# A nanobody against an MmcQ/YjbR family protein

An arginine on one helix of the target lies between two acidic side chains of the starting nanobody, while the nanobody's CDR3 loop reaches across a neighbouring surface of mixed hydrophobic and charged residues. The target is an MmcQ/YjbR family DNA-binding protein from Microbacteriaceae. Nothing here was measured: all structures and outcomes are computed predictions.

Target sequence: MAVLDDVRALGAELERSYHAYVRGRLKFRVGQMVYVAFSLDEAVMGFAFPKEERAALVAGNPRKFQMPSESELRFNWVHADLAVLKPSEARELVVDAWRMVVPAKLARAYDLAHPTGPH

Starting nanobody: QVQLQESGGGLVQAGGSLRLSCTTSGLLSIVRELSWFRQAPGEEREFVGAIDLISGDLDYADSVKGRFTISRDNAKNTFYLQMNSLKTEDTAVYYCAALRFAPGIRGQKPFYWGQGTQVTVSS

Predicted structure:
Amino acid sequence: MAVLDDVRALGAELERSYHAYVRGRLKFRVGQMVYVAFSLDEAVMGFAFPKEERAALVAGNPRKFQMPSESELRFNWVHADLAVLKPSEARELVVDAWRMVVPAKLARAYDLAHPTGPH
Amino acid sequence: QVQLQESGGGLVQAGGSLRLSCTTSGLLSIVRELSWFRQAPGEEREFVGAIDLISGDLDYADSVKGRFTISRDNAKNTFYLQMNSLKTEDTAVYYCAALRFAPGIRGQKPFYWGQGTQVTVSS
Repeated sequence: MAVLDDVRALGAELERSYHAYVRGRLKFRVGQMVYVAFSLDEAVMGFAFPKEERAALVAGNPRKFQMPSESELRFNWVHADLAVLKPSEARELVVDAWRMVVPAKLARAYDLAHPTGPH
Repeated sequence: QVQLQESGGGLVQAGGSLRLSCTTSGLLSIVRELSWFRQAPGEEREFVGAIDLISGDLDYADSVKGRFTISRDNAKNTFYLQMNSLKTEDTAVYYCAALRFAPGIRGQKPFYWGQGTQVTVSS
């Protein structure tokens, strides 16, 4: 089961990452890029994810992952049910999403410094 | 899956030049960055240089700046390391690597690695 407080802290600690609120919804940003967004009730986490792979992700675990709304389909984006995620899974998803919105050399530096991380 | 195969290693005199090639194949749309690393016996694997496939930005280790150049030929799915003004300290096995988007969900490692190609620089 995901712990919102764990991922909330991570969204402020990752390099160049900060919290923003839009209409009461928490979002994690790098510059102007939103890479994680929570529903107002904080039950759903939307996160940046390659759109070429998301149908397979959802099909592989439809209890955890859902396709985004129709208006979101054009973006690299997918939804997760926070009640079903383990805290470690949620942290990996947040780091994966952050990698998509930072320069590649920053993502590389993170992965070299964390060799036992998401792999 | 992404597959990487290095070629072009060999023996060269100090001050000489050599060009390494890395042929890439598989699902290249998931690759964020292509890079070169090297490892000498008894040493840790060390970063040499990289190209960000989204921005085209180049990054080089300080020890090779001005001597090594990274380039690509998209038509051949090939990634190059041009090594000039070689020194004996450049002797190592050279690896190409691909950093992928979003490795965590499928339990995949962030890097795919080639097998390596030996470069030996003699004095």

Numbering runs sequentially along each chain, without an antibody scheme. Each round makes substitutions in the template, the best design so far.

## Round 1: E33R/L99P

The sequence containing E33R/L99P is predicted to bind far more loosely, and the starting design remains the template. There, E33 in CDR1 forms a salt bridge with that arginine, target R108, while L99 in CDR3 packs against target A107 and R108. The variant has no reliable pose. Charge repulsion and a proline-constrained backbone are both plausible causes.

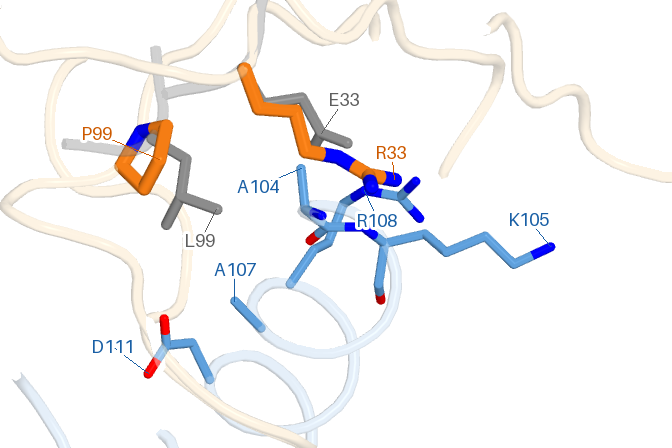
E33R/L99P laid onto the earlier pose near target A104, A107 and R108, with old side chains gray, new ones orange and target residues blue. Throughout, dashed lines are the polar contacts of just the one model drawn; the description keeps to bonds found in a majority of the models.

## Round 2: R32L

Put simply, R32L makes the modelled binder stick more tightly, and the variant becomes the template. In CDR1, arginine donated hydrogen bonds to the backbone of target R99 and V102; leucine instead rests against R99. Binder F101 gains contacts with target F49 and D96, although contacts with target E53 lapse. Removing a positive charge beside a target arginine may outweigh the lost hydrogen bonds.

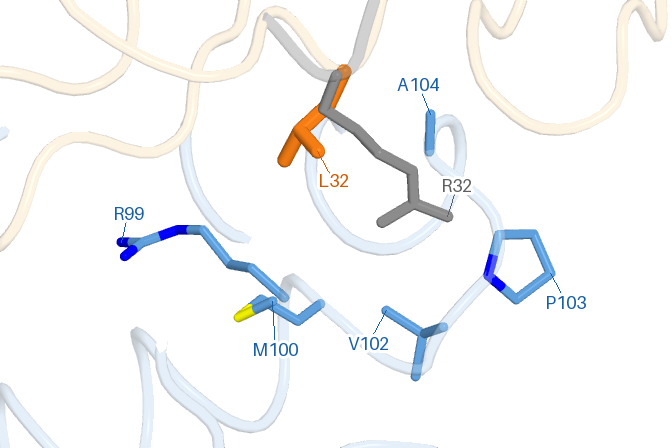
R32L beside target R99, V102 and A104.

## Round 3: L99F

With the template as the baseline, L99F sharply lowers predicted affinity and is discarded. Leucine lay against target A107 and R108, whereas phenylalanine yields no dependable complex. Both are hydrophobic, so the rigid, larger ring probably fits poorly against this helix.

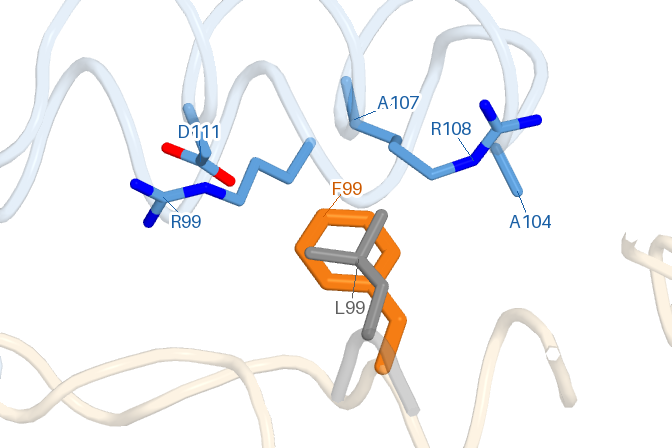
L99F near target A107, R108 and D111.

## Round 4: L99I/G104N

The L99I/G104N variant performs far worse than the template in prediction and is dropped. Its binding mode is unresolved. Isoleucine moves a branch closer to the backbone at the contact with target A107 and R108. Asparagine replaces a CDR3 glycine whose backbone hydrogen-bonded to target D96, perhaps restricting the loop. Either could be responsible.

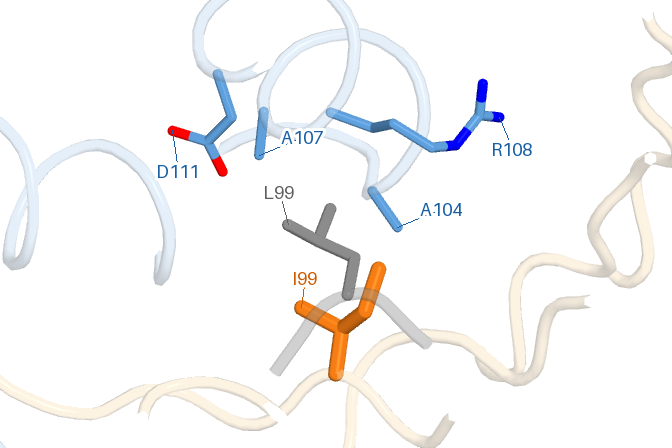
L99I near target A107 and R108.

## Round 5: I30R/P103V

As a result of I30R/P103V, predicted affinity is gained, and both substitutions are kept. In CDR1, position 30 exchanges packing on target P50 for a salt bridge with target E53. In CDR3, proline lay against target F49, while valine only grazes D96; neighbouring binder A102 gains a backbone hydrogen bond to that aspartate. Charge pairing and a freer loop may both contribute.

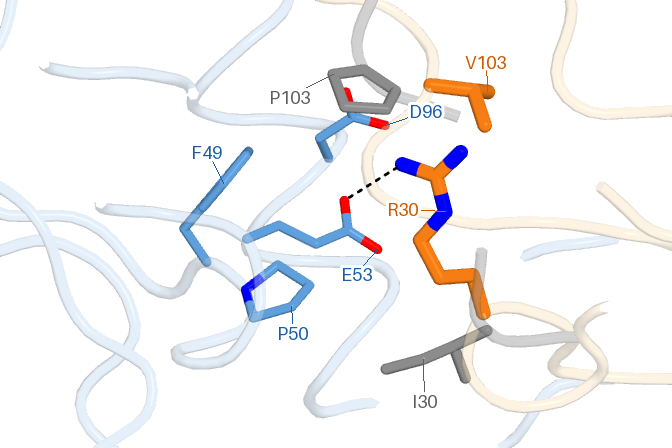
I30R/P103V with target F49, P50, E53 and D96.

## Round 6: L99T/F101E

Next comes L99T/F101E, a far looser predicted binder, which leaves the template unchanged. Binder L99 covered target A107, R108 and D111, and F101 covered target P50, R99 and M100. With polar residues at both CDR3 positions, no convincing pose emerges, consistent with the loss of hydrophobic packing.

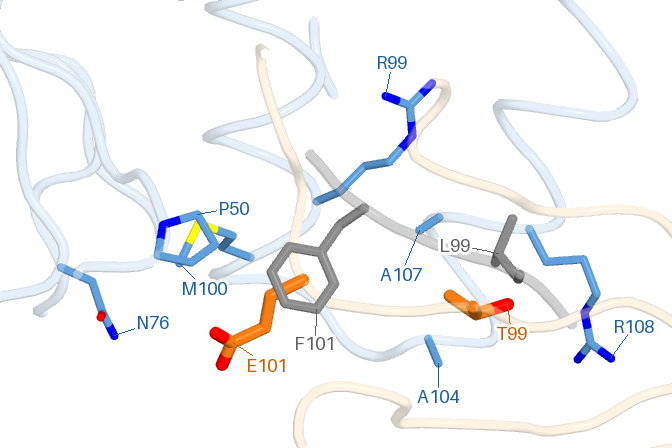
L99T/F101E near target P50, M100, A107 and R108.

## Round 7: L27Y/D59E

The sequence containing L27Y/D59E is expected to bind much more loosely and is set aside. In CDR1, leucine brushed target E53, and tyrosine finds no stable partner. In CDR2, aspartate bridged target K105 and R108, but the longer glutamate pairs only with R108. Several CDR3 contacts also disappear. Preserving charge need not preserve geometry, though neither substitution is tested alone.

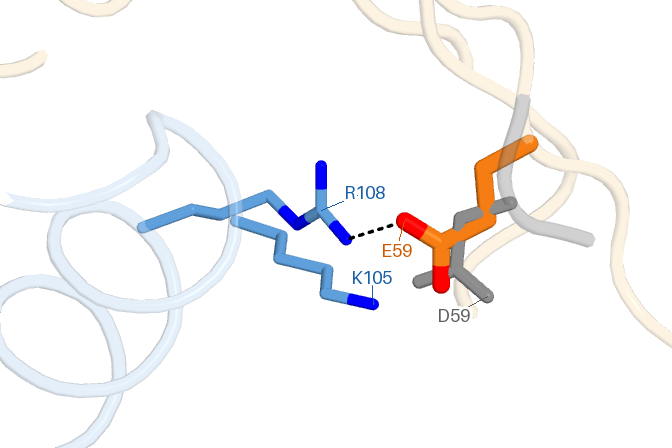
D59E with target K105 and R108.

## Round 8: F101L

F101L makes the nanobody stick more tightly in the model and enters the template. Leucine retains the ring's contacts with target P50, R99 and M100 and adds D96. Binder V103 now reaches target F49 and L93, and binder S29 hydrogen-bonds to target E53, while binder I105 loses some packing. The smaller side chain seems to let the loop settle differently.

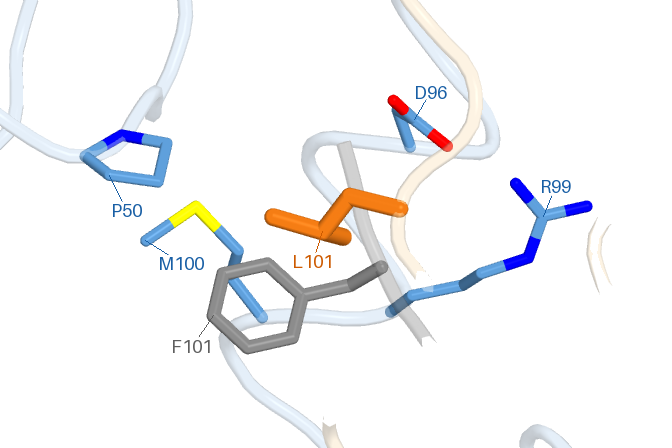
F101L among target P50, D96, R99 and M100.

## Round 9: L99P/P110G

Relative to the template, L99P/P110G greatly lowers predicted affinity and is not retained. Binder L99 and P110, near opposite ends of CDR3, both touched target D111, with P110 also against target R99. The variant cannot be placed with confidence. Adding a backbone constraint at one end and removing one at the other may reshape the loop.

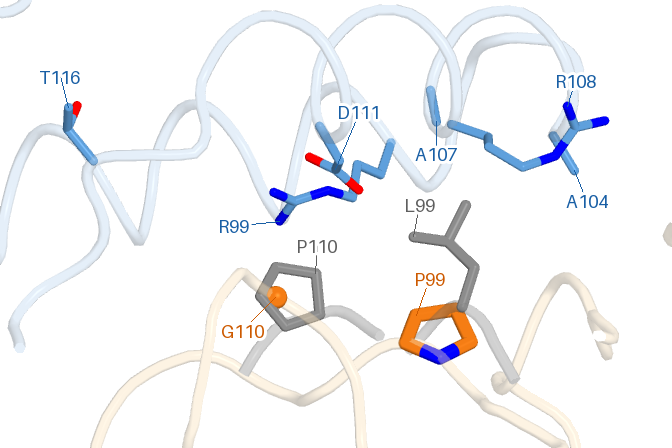
L99P/P110G near target R99, R108 and D111.

## Round 10: V103Y/F111E

Against the target, V103Y/F111E is predicted to perform far worse, so the template stands. Binder V103 nestled against target F49, L93 and D96, and binder F111 against target R108, D111 and L112. No trustworthy pose remains. Tyrosine may crowd the first site, while glutamate would remove aromatic packing and place a negative charge beside target D111.

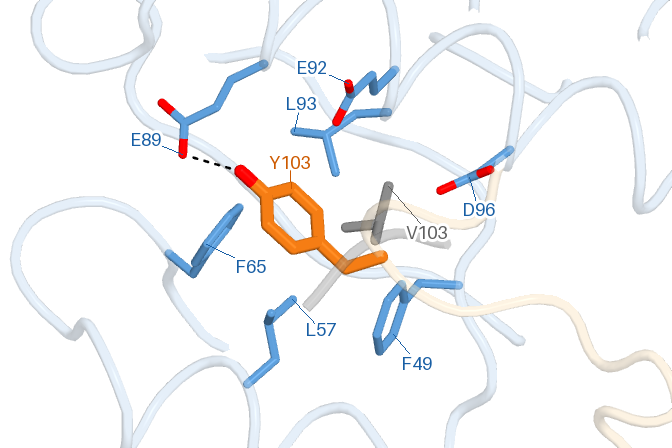
V103Y near target F49, L93 and D96.

## Round 11: I54R/A102L

With I54R/A102L, computed affinity is gained, and the pair is carried forward. In CDR2, isoleucine had no consistent target contact, whereas arginine hydrogen-bonds to the backbone of target R99, M100 and V102. Binder position 102 keeps its backbone bond to target D96. Carbonyls exposed at a helix end suit arginine's donors, making R54 the likelier contributor, although it is not isolated.

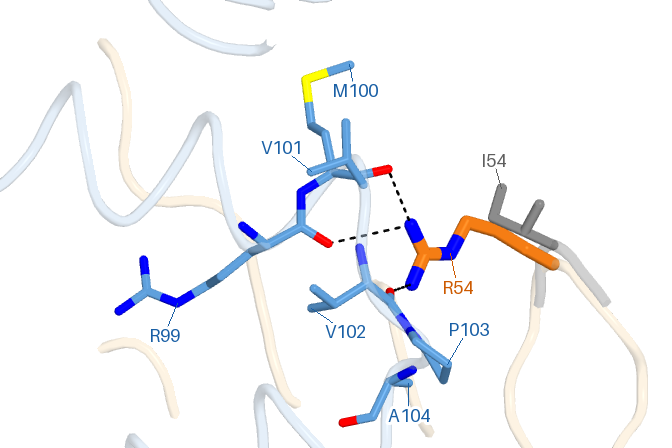
I54R beside target R99, M100 and V102.

## Round 12: E33Y/D52L

The substitutions here are E33Y/D52L, and the result is a much looser predicted binder that is not kept. Binder E33 paired with target R108, and D52 in CDR2 hydrogen-bonded to the backbone of target A104. The nanobody now adopts another pose, with Y33 at target F65 and E89, and L52 also at E89. The two acids probably help fix the original orientation.

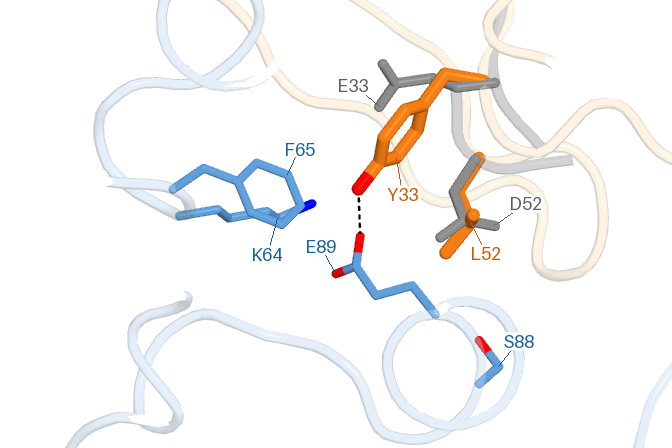
E33Y/D52L near target F65 and E89, with the old binder laid onto the new pose.

## Round 13: S29H/R30N

The sequence containing S29H/R30N binds more tightly in prediction and becomes the template. Histidine preserves serine's hydrogen bond to target E53, and asparagine replaces arginine's salt bridge to it with another hydrogen bond. These contacts do not explain the gain, but suggest that CDR1 needs no salt bridge here.

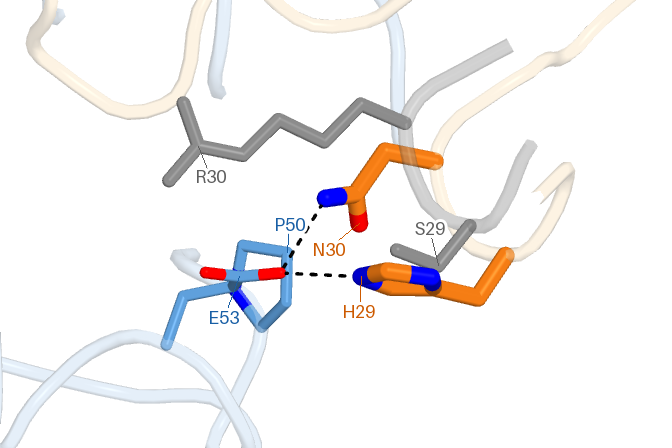
S29H/R30N near target P50 and E53.

## Round 14: L101V

L101V makes the modelled binder stick less tightly, so leucine stays. Valine holds on to target R99 and M100 but no longer reaches P50 or D96, and binder R54 loses one backbone partner. With phenylalanine also behind leucine, this position appears to prefer intermediate size.

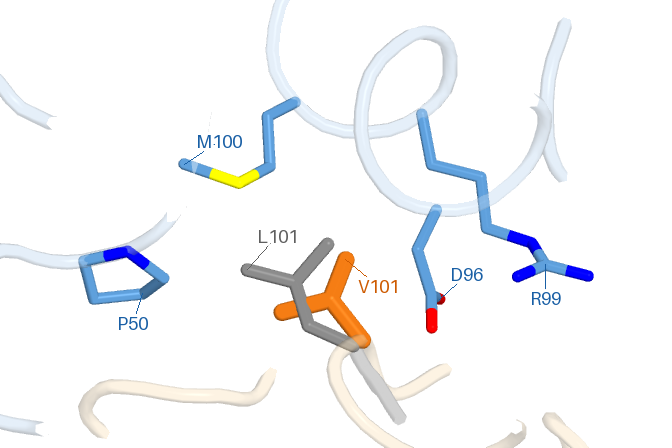
L101V among target P50, D96, R99 and M100.

## Round 15: A50D/R106L

Compared with the template, A50D/R106L lowers predicted affinity markedly and is rejected. In CDR2, D50 turns a marginal contact with target R108 into a salt bridge, but binder D59 loses its own. In CDR3, leucine still packs on target E89 but forfeits arginine's salt bridges to E89 and E92 and its hydrogen bond to S88. The likely net effect is one bridge exchanged and two lost.

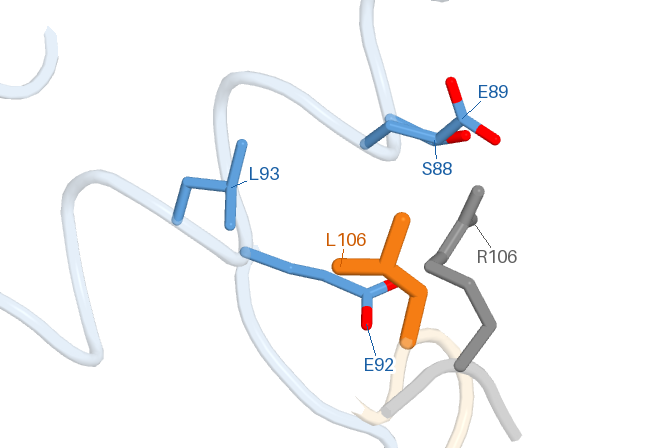
R106L beside target S88, E89, E92 and L93.

## What the target wants

The best design, from round 13, carries S29H/I30N/R32L/I54R/F101L/A102L/P103V. It has a confidently modelled interface and is predicted to bind far better than the start.

Final nanobody: QVQLQESGGGLVQAGGSLRLSCTTSGLLHNVLELSWFRQAPGEEREFVGAIDLRSGDLDYADSVKGRFTISRDNAKNTFYLQMNSLKTEDTAVYYCAALRLLVGIRGQKPFYWGQGTQVTVSS

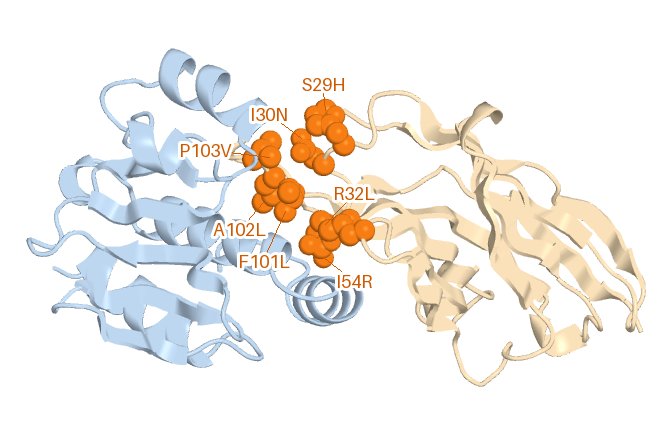
The final complex, with the target pale blue, the binder pale orange and substituted side chains as orange spheres.

The predictions favor complementary charges around a hydrophobic centre. Binder E33 and D59 pair with target R108, D52 holds the backbone of target A104, and R106 meets target E89 and E92. Hydrogen-bond donors suit binder position 54, facing the target's helix end, and positions 29 and 30, facing target E53.

The clearest preferences, from single substitutions, are for leucine at binder positions 32, 99 and 101. Binder V103 packs on target F49 and P50, while P110 and F111 lie against the helix bearing target D111 and L112.

The predictions disfavor an aromatic ring at binder position 99 and valine at 101. On the weaker evidence of paired substitutions, they also argue against any other replacement tried for L99, polar residues at the CDR3 packing positions, and disturbing the established salt bridges to target R108, E89 and E92.